Biochemist: The target is a bacterial thioesterase, with this sequence: MFVSEVKVRGYHLDIYQHVNNARYLEFLEEARWSFFEQYPLVQTVHKSNYAFVLVNININYRRPAFVNEVIEIRTQVSRIGNRSCTIHQALVLKGTDTLVADADVTFCVLDQDQHVAVPIEGDIRELLTTMSSKDS

The starting design is a 71-residue minibinder: MSENLRELVAVARRLLLLREYRDVSVAVTATLPENGERPRITVTARDPDGEIIGTVNVNIDDEALFRRLVS

Modelled complex:
Amino acid sequence: MFVSEVKVRGYHLDIYQHVNNARYLEFLEEARWSFFEQYPLVQTVHKSNYAFVLVNININYRRPAFVNEVIEIRTQVSRIGNRSCTIHQALVLKGTDTLVADADVTFCVLDQDQHVAVPIEGDIRELLTTMSSKDS
Amino acid sequence: MSENLRELVAVARRLLLLREYRDVSVAVTATLPENGERPRITVTARDPDGEIIGTVNVNIDDEALFRRLVS
Repeated sequence: MFVSEVKVRGYHLDIYQHVNNARYLEFLEEARWSFFEQYPLVQTVHKSNYAFVLVNININYRRPAFVNEVIEIRTQVSRIGNRSCTIHQALVLKGTDTLVADADVTFCVLDQDQHVAVPIEGDIRELLTTMSSKDS
Repeated sequence: MSENLRELVAVARRLLLLREYRDVSVAVTATLPENGERPRITVTARDPDGEIIGTVNVNIDDEALFRRLVS
């Protein structure tokens, strides 16, 4: 499980002084990139002229967050299928068990030359498997 | 459409789309179901043939927060 943080700033807020709902999607995106950067995953995908494509995000907005709160973002590979991979992400108020939001983010791997989804296998699958390990 | 909802749709659209798709349509559905189901916003991207190529589902536990988002 990869852990990262975001401190809520005033520019994250809407007119109701809550974190704007769109910002949660962006917080999840940044956390996934920080997670991927710990591994040569992006480089490995690019060697074959492949790309990651998000096909589904299912997010639950549990409660609002406010300025100066620190959100701990927990990111993990939760499923590696034949042609897709799911990342589970949880946004927790740091130092508590309070869940702000949680999400399942599903992507596939596109062959950019043929414009088709490809099986997740070989080096890409080995990296994703390593990323899913609790000890890695 | 509220500013918050417009921003949600814009970010969802960006996350779902390959930049190479020129004729992708995006639809937004906001649903306040009857008792027992959570309020939901769905953003759906479709290709020119009408096939779904990506979806963002936002489930909101608090009805008051949902109403503020869509108002």

How does it sit on the target?

Structural biologist: Every structure and outcome we discuss is computed rather than measured. The binder's third strand pairs, backbone to backbone, with the target strand running from Val55 to Tyr61. Its first helix lies against the target helix bearing Ala22, Leu25 and Glu29, and its second helix reaches target Tyr16 and Asn21.

Biochemist: In the binder's first helix, Glu7 hydrogen-bonds to target Asn20 and forms a salt bridge with Arg23. Does Glu7Gln improve binding?

Structural biologist: No, predicted binding is on a par, so the starting design stays. Glutamine keeps the hydrogen bond but gives up the salt bridge, which suggests that this charge pair is dispensable.

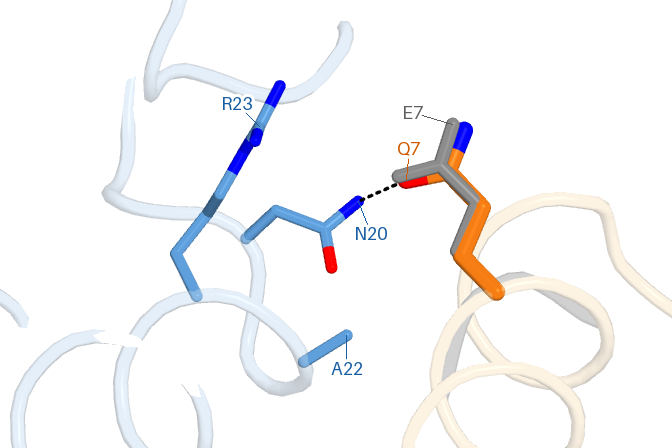
Glu7Gln beside target Asn20, Ala22 and Arg23, with the old side chain gray, the new one orange and target residues blue. Dashes in these pictures mark polar contacts in a single prediction; only those that persist from model to model count as bonds in the text.

Biochemist: Next door, binder Leu8 rests against target Leu25. Does Leu8Tyr reduce affinity?

Structural biologist: Yes, predicted affinity drops sharply. Tyrosine touches target Asn21, Ala22 and Leu25 and hydrogen-bonds to Tyr61, but binder Asn4 loses its contacts. The bulky, polar-tipped ring may disturb how the helix sits.

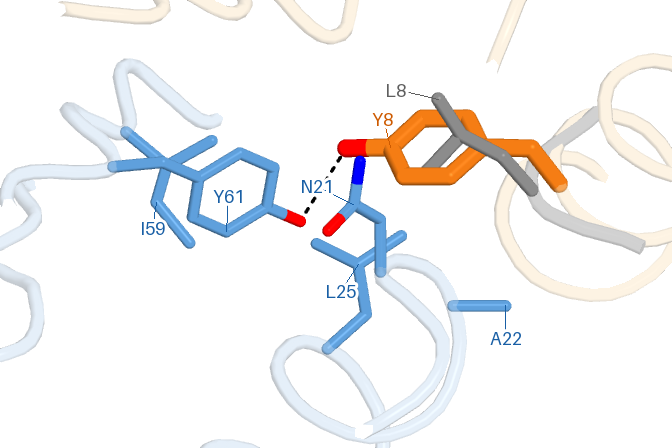
Leu8Tyr among target Asn21, Ala22, Leu25, Ile59 and Tyr61.

Biochemist: That Asn4, early in the first helix, hydrogen-bonds to target Asp14 and Asn20. What is the verdict on Asn4Gly: tighter, looser or the same?

Structural biologist: The same, as modelled, so it is not kept. Glycine makes no lasting target contact, so those hydrogen bonds probably add little.

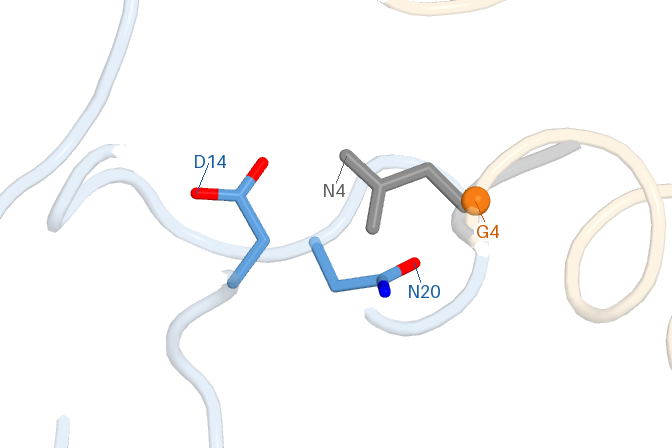
Asn4Gly near target Asp14 and Asn20.

Biochemist: Just past the third strand, binder Asp61 pairs with the backbone of target Tyr61 and forms a salt bridge with Arg62. Which binds more tightly, Asp61Tyr or the starting design?

Structural biologist: Neither; the predictions look equivalent, and aspartate stays. The new ring lies against target Tyr61, Arg62 and Arg63, and the backbone bond survives. Added packing may offset the lost salt bridge.

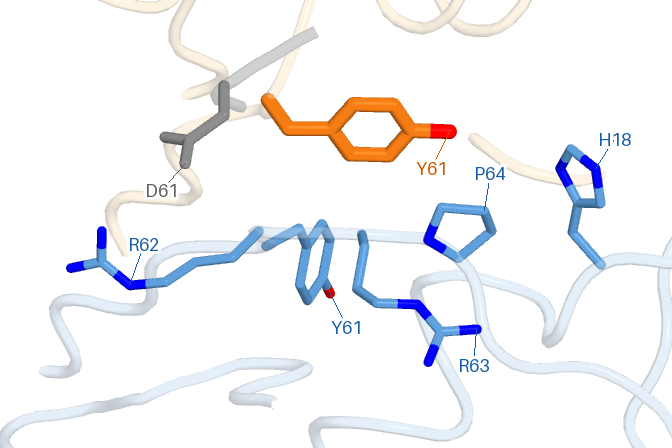
Asp61Tyr with target His18, Tyr61, Arg62, Arg63 and Pro64.

Biochemist: Back to binder Asn4 and its bonds to target Asp14 and Asn20. Does binding rise after Asn4Arg?

Structural biologist: Yes, predicted binding rises, and this becomes the best design so far. Arginine gives up those hydrogen bonds and lies against target Asp14 and Tyr16, while binder Arg68 gains a hydrogen bond to target His18. The longer side chain probably covers this target loop better.

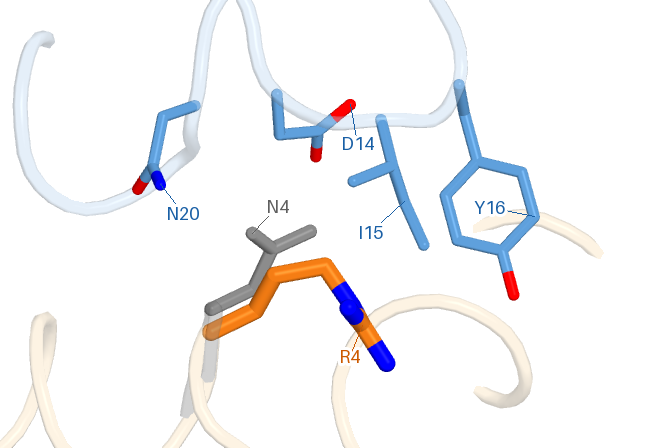
Asn4Arg beside target Asp14, Ile15, Tyr16 and Asn20.

Biochemist: With Arg4 carried forward, binder Leu8 touches target Ala22 and Leu25. Does Leu8Phe improve on the best design so far?

Structural biologist: No, computed binding declines. The ring adds contact with target Asn21, but binder Asn59 loses hydrogen bonds to target Asn58 and Asn60. In this setting, the extra bulk may be awkward to accommodate.

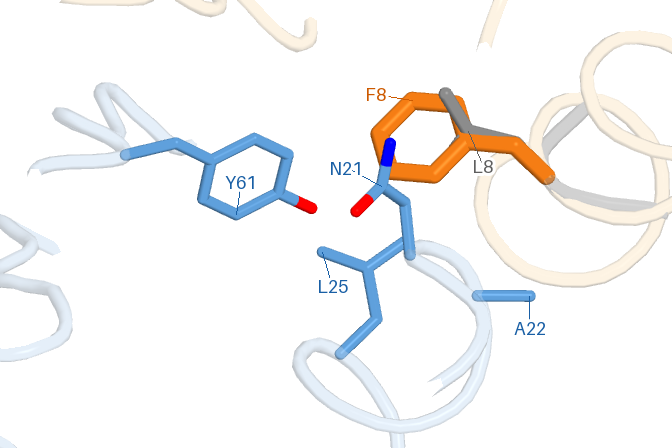
Leu8Phe among target Asn21, Ala22, Leu25 and Tyr61.

Biochemist: In the binder's helices, Glu7 contacts target Asn20, Ala22 and Arg23; Val11 meets target Leu25 and Glu26; Leu16 grazes target Leu54; and Arg68 contacts target Tyr16 and His18. Do Glu7Asp, Val11Arg, Leu16Val and Arg68His together reduce affinity?

Structural biologist: Yes, expected affinity falls greatly. Arg11 gains a salt bridge to target Glu29, but Asp7 retains only the bond to target Asn20, His68 loses the bond to target His18, and Val16 remains marginal. Arginine may fit poorly beside the target's hydrophobic Leu25, though no single change can be blamed.

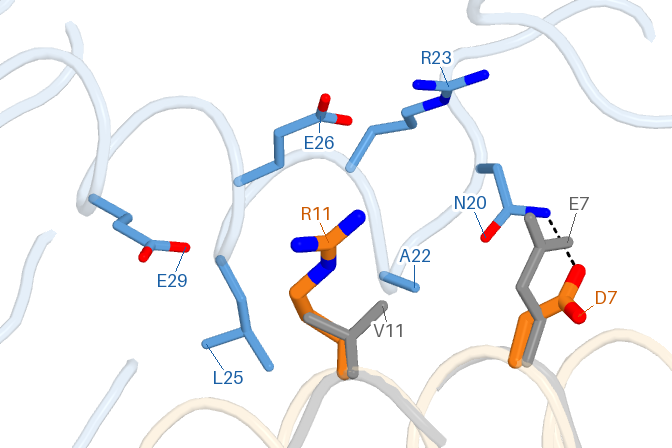
Val11Arg and Glu7Asp with target Asn20, Arg23, Leu25, Glu26 and Glu29.

Biochemist: Binder Arg4 touches target Asp14 and Tyr16, and loop residue Arg19 touches target Val53 and Leu110. On the binder strand, Asn59 hydrogen-bonds to target Asn58 and Asn60, and Ile60 meets target Tyr61. Tighter, looser or the same with Arg4Gln, Arg19Lys, Asn59Val and Ile60Val?

Structural biologist: Looser, by prediction. Gln4 no longer reaches target Tyr16, Lys19 has no stable contact, and Val59 keeps only its backbone pairing, while Val60 still meets target Tyr61. Several small losses may add up.

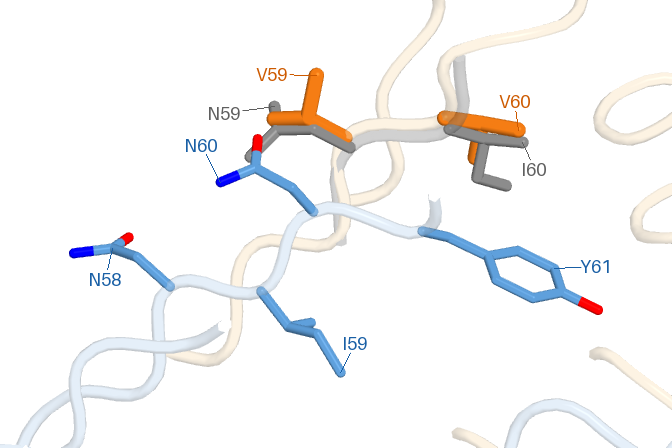
Asn59Val and Ile60Val along target Asn58, Ile59, Asn60 and Tyr61.

Biochemist: Binder Asn57, Asn59 and Asp61 pair along the target strand from Ile57 to Tyr61, while the binder's loop residue Leu18 now has no stable contact. Which binds more tightly, the best design so far or a mutant with Leu18Ala, Asn57Asp, Asn59Val and Asp61Glu?

Structural biologist: The best design so far, by a wide predicted margin. The mutant shifts on the target. Asp57 gains a hydrogen bond to target Asn56 and Ala18 stays unengaged, but Val59 cannot make side-chain hydrogen bonds, and Glu61 loses both backbone pairing and salt bridge. Fraying at that end of the strand is a plausible cause.

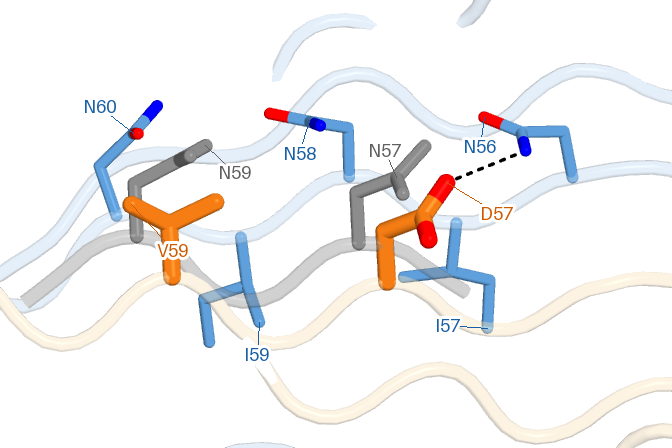
Asn59Val and Asn57Asp along the target strand from Asn56 to Asn60.

Biochemist: Binder Arg19 leans on target Val53 and Leu110. Does binding rise after Arg19Ile?

Structural biologist: No, it stays flat in the prediction, and arginine remains. Isoleucine makes no lasting contact, but binder Leu18 now touches target Val53, perhaps compensating.

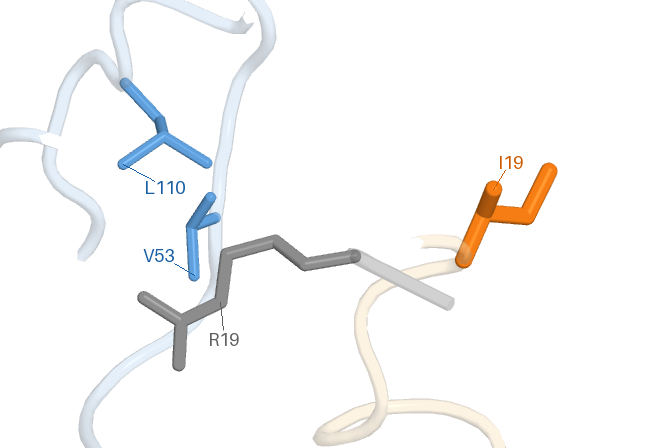
Arg19Ile near target Val53 and Leu110.

Biochemist: In the binder's second helix, Leu65 touches target His18 and Pro64, and Arg68 contacts target Tyr16 and His18. Leu65Asp and Arg68Glu come with Leu18Ala, at the unengaged loop position, and Asp61Glu, opposite target Tyr61 and Arg62. Does binding improve?

Structural biologist: No, modelled binding declines. Glu61 and Glu68 preserve their predecessors' contacts and Ala18 still has none, but Asp65 only brushes its partners, and binder Ile60 loses target Tyr61. Lost hydrophobic packing may be responsible, although the added negative charge could also matter.

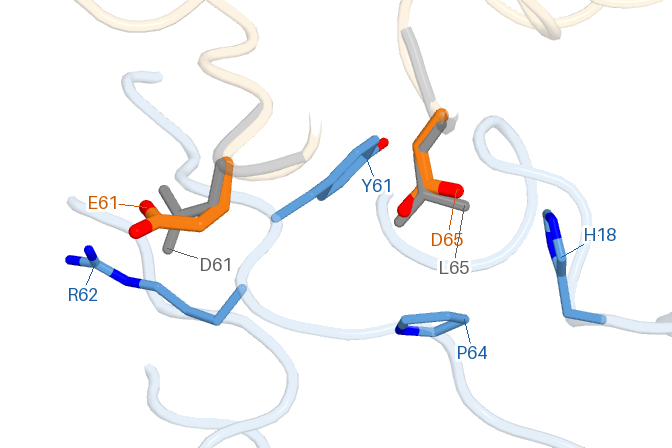
Asp61Glu and Leu65Asp with target His18, Tyr61, Arg62 and Pro64.

Biochemist: Binder Glu20, in a loop, has no stable contact. On the binder strand, Val58 touches target Ile59, Asn59 hydrogen-bonds to target Asn58 and Asn60, and Ile60 touches target Tyr61. Do Glu20Arg, Val58Ala, Asn59Lys and Ile60Phe reduce affinity?

Structural biologist: No, predicted affinity increases, and all four join Arg4 in the best design so far. Arg20 reaches target Val53 and Leu110, Ala58 and Phe60 both meet target Tyr61, and Lys59 keeps just the backbone pairing. A small residue beside a large aromatic one may fit this surface better, but the credit cannot be divided. Asparagine's side-chain bonds at binder position 59 appear unnecessary here.

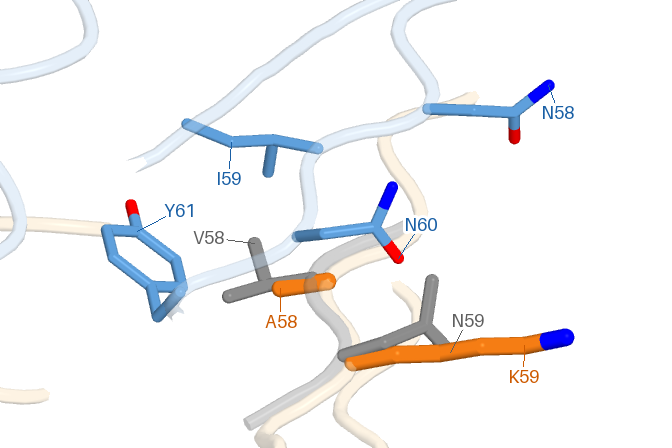
Asn59Lys and Val58Ala along target Asn58, Ile59, Asn60 and Tyr61.

Biochemist: The binder's new Phe60 sits against target Tyr61. What is the verdict on Phe60Lys?

Structural biologist: Far looser, as predicted. The mutant cannot be placed reliably, so there are no new contacts to describe. Isoleucine, valine and phenylalanine all meet that target ring, which suggests that the site needs a hydrophobic side chain and resists a charge.

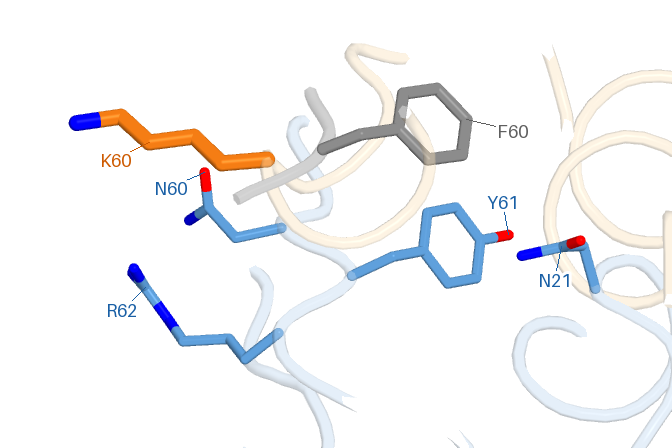
Phe60Lys laid onto the earlier design's pose, with target Asn21, Asn60, Tyr61 and Arg62.

Biochemist: Binder Glu7 still bonds to target Asn20 and pairs with Arg23. Which binds more tightly, Glu7Asp alone or the best design so far?

Structural biologist: Neither; they are computed to be equivalent, and glutamate stays. Aspartate keeps both interactions and touches target Ala22. That hints that its companions caused the earlier combined mutant's decline, though the surrounding design differs now.

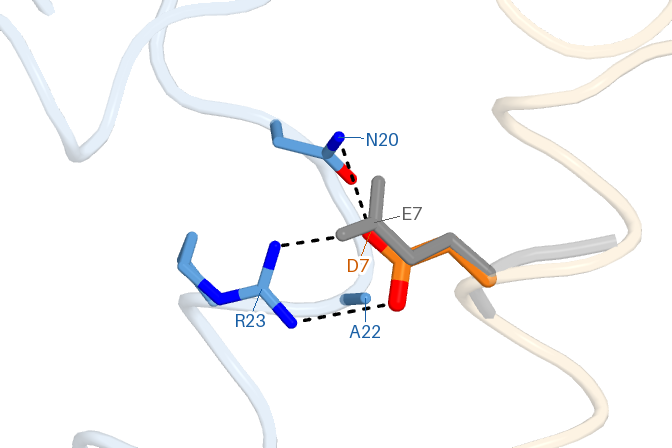
Glu7Asp beside target Asn20, Ala22 and Arg23.

Biochemist: Binder Arg4 covers target Asp14, Ile15 and Tyr16, and Arg14, on the same helix, forms a salt bridge with target Glu29. Binder loop residue Arg38 bonds to target Asn60 near the like-charged Arg62, and binder Val56, on the strand, touches target Ile57. Does binding rise after Arg4Met, Arg14Tyr, Arg38Tyr and Val56Met?

Structural biologist: No, it is predicted to fall steeply. No trustworthy arrangement emerges, so contacts cannot explain the result. Removing three interface arginines together may cost too much.

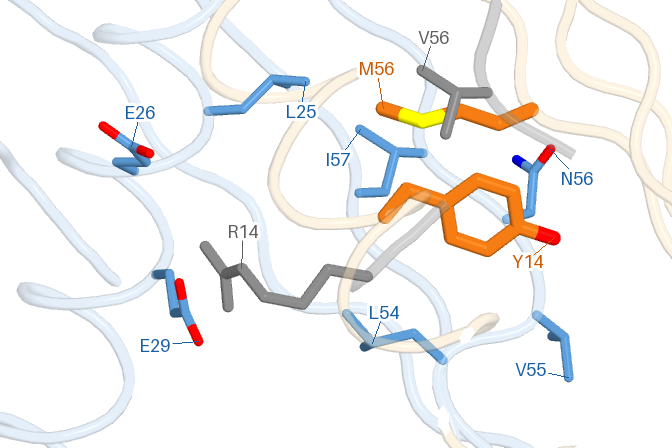
Arg14Tyr and Val56Met laid onto the earlier design's pose, with target Leu25, Glu26, Glu29 and Ile57.

Biochemist: At the binder's C-terminus, Ser71 just grazes target Tyr16. Does Ser71Ala improve binding?

Structural biologist: No, expected binding is on a par, and serine stays. Alanine makes the same glancing contact, so the hydroxyl probably contributes little.

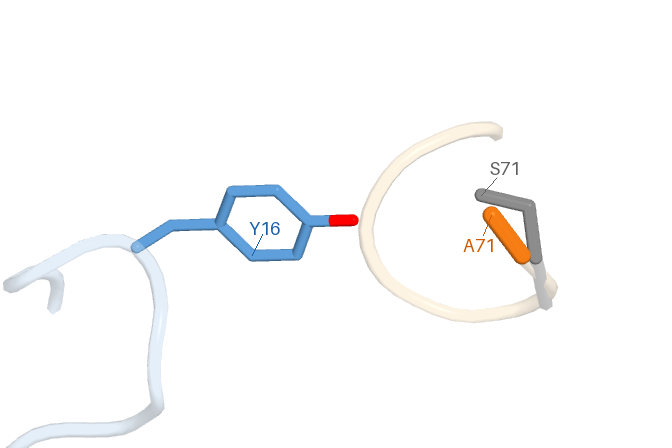
Ser71Ala near target Tyr16.

Biochemist: Binder Glu7 engages target Asn20 and Arg23, and Asn57 hydrogen-bonds to target Asn56 and Asn58. In the binder's second helix, Arg68 contacts target Tyr16 and His18, and Leu69 touches target Asn21. Do Glu7Arg, Asn57Phe, Arg68Pro and Leu69Phe reduce affinity?

Structural biologist: Yes, computed affinity decreases greatly. Arg7 puts a positive charge beside target Arg23, Phe57 trades side-chain hydrogen bonds for packing, and Pro68 loses target His18, while Phe69 still meets target Asn21. Charge repulsion and proline's tendency to disrupt helices are both plausible causes, neither isolated here.

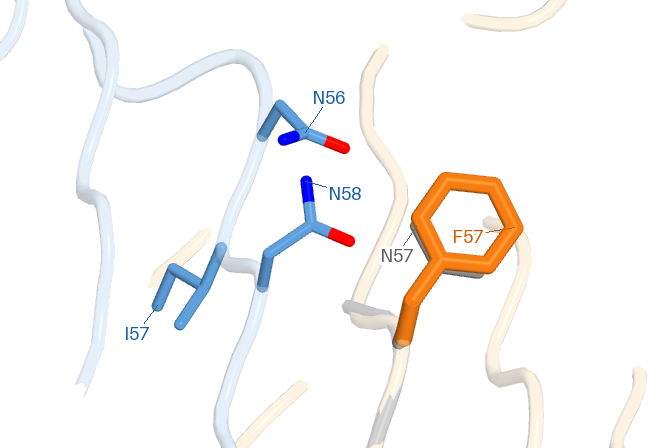
Asn57Phe against target Asn56, Ile57 and Asn58.

Biochemist: Binder Leu8 now touches target Asn21, Ala22 and Leu25. Which binds more tightly, the best design so far or its Leu8Phe mutant?

Structural biologist: Neither; this time the predictions look equivalent, and leucine stays. The ring adds target Tyr61, while binder Arg20 loses target Val53 and Leu110. The remodelled strand may leave more room for phenylalanine than before, without rewarding it.

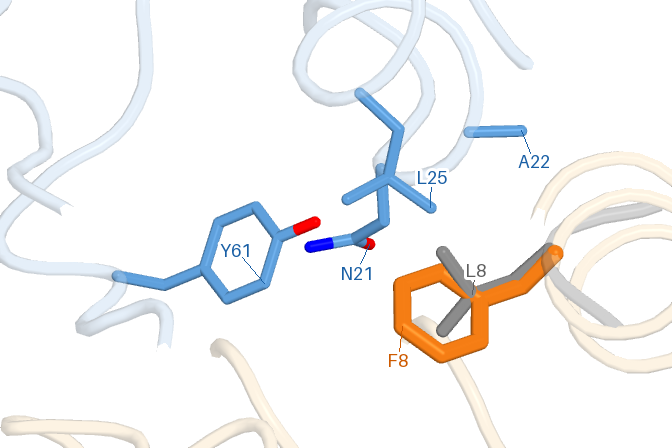
Leu8Phe with target Asn21, Ala22, Leu25 and Tyr61.

Biochemist: Binder Arg4 covers target Asp14 through Tyr16, and Leu15, on the same helix, meets target Leu25, Glu29 and Ile57. Binder Val56 also touches target Ile57, and Leu65 lies along target Arg62 through Pro64. Tighter, looser or the same with Arg4Ser, Leu15Val, Val56Trp and Leu65Trp?

Structural biologist: Much looser, in the prediction. Trp56 adds target Leu25 and Ile59, and Trp65 reaches target Asn21, Tyr24 and Tyr61. However, Ser4 lets go of the target loop and Val15 retains only target Ile57. The tryptophans may crowd the interface while the shortened side chains weaken the first helix's hold.

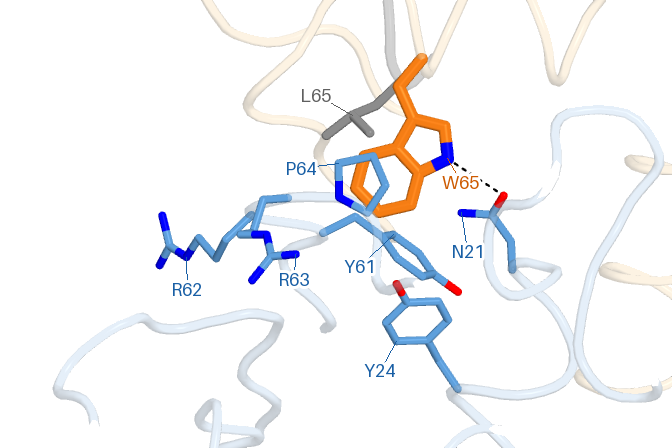
Leu65Trp among target Asn21, Tyr24, Tyr61, Arg62, Arg63 and Pro64.

Biochemist: Which design is best overall?

Structural biologist: The one carrying Asn4Arg, Glu20Arg, Val58Ala, Asn59Lys and Ile60Phe. It is predicted to bind far better than the start, with a confidently modelled interface. Its sequence is: MSERLRELVAVARRLLLLRRYRDVSVAVTATLPENGERPRITVTARDPDGEIIGTVNAKFDDEALFRRLVS

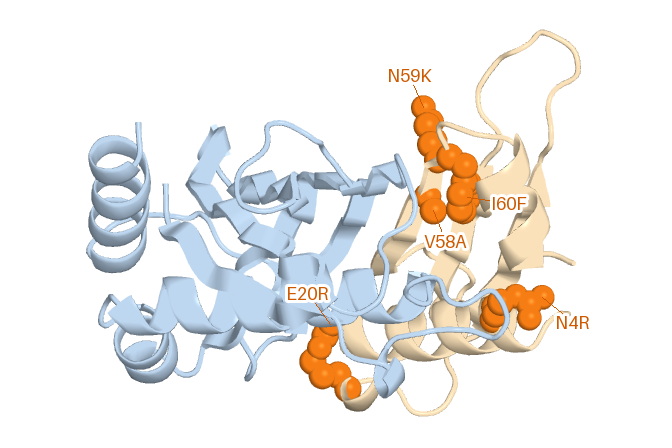
The whole final complex, with the target pale blue, the binder pale orange and side chains that differ from the start as orange spheres.

Biochemist: So what does this target want from a binder?

Structural biologist: The predictions favor backbone pairing from binder Thr55 through Asp61 along the target's strand, with hydrophobic packing alongside. Binder position 60 is the clearest case: it favors a nonpolar side chain against target Tyr61, and the best combination has phenylalanine there with Ala58, Lys59 and Arg20.

On the binder's first helix, they favor arginine at position 4, reaching across target Asp14 to Tyr16. The best design also keeps moderate aliphatic side chains at positions 8, 11 and 15 around target Leu25, and Arg14 opposite target Glu29. Binder Leu65 and Arg68 cover the target loops near Pro64 and His18, though their value is inferred only from combined changes. Binder positions 7, 19, 61 and 71 tolerate the single changes tried.

The predictions argue against lysine at binder position 60 and tyrosine at position 8, where phenylalanine is neutral at best. More tentatively, they discourage a positive charge facing target Arg23, proline in the second helix, and combinations that loosen the strand pairing. A larger side chain that touches more of this target does not, for that reason alone, improve predicted binding.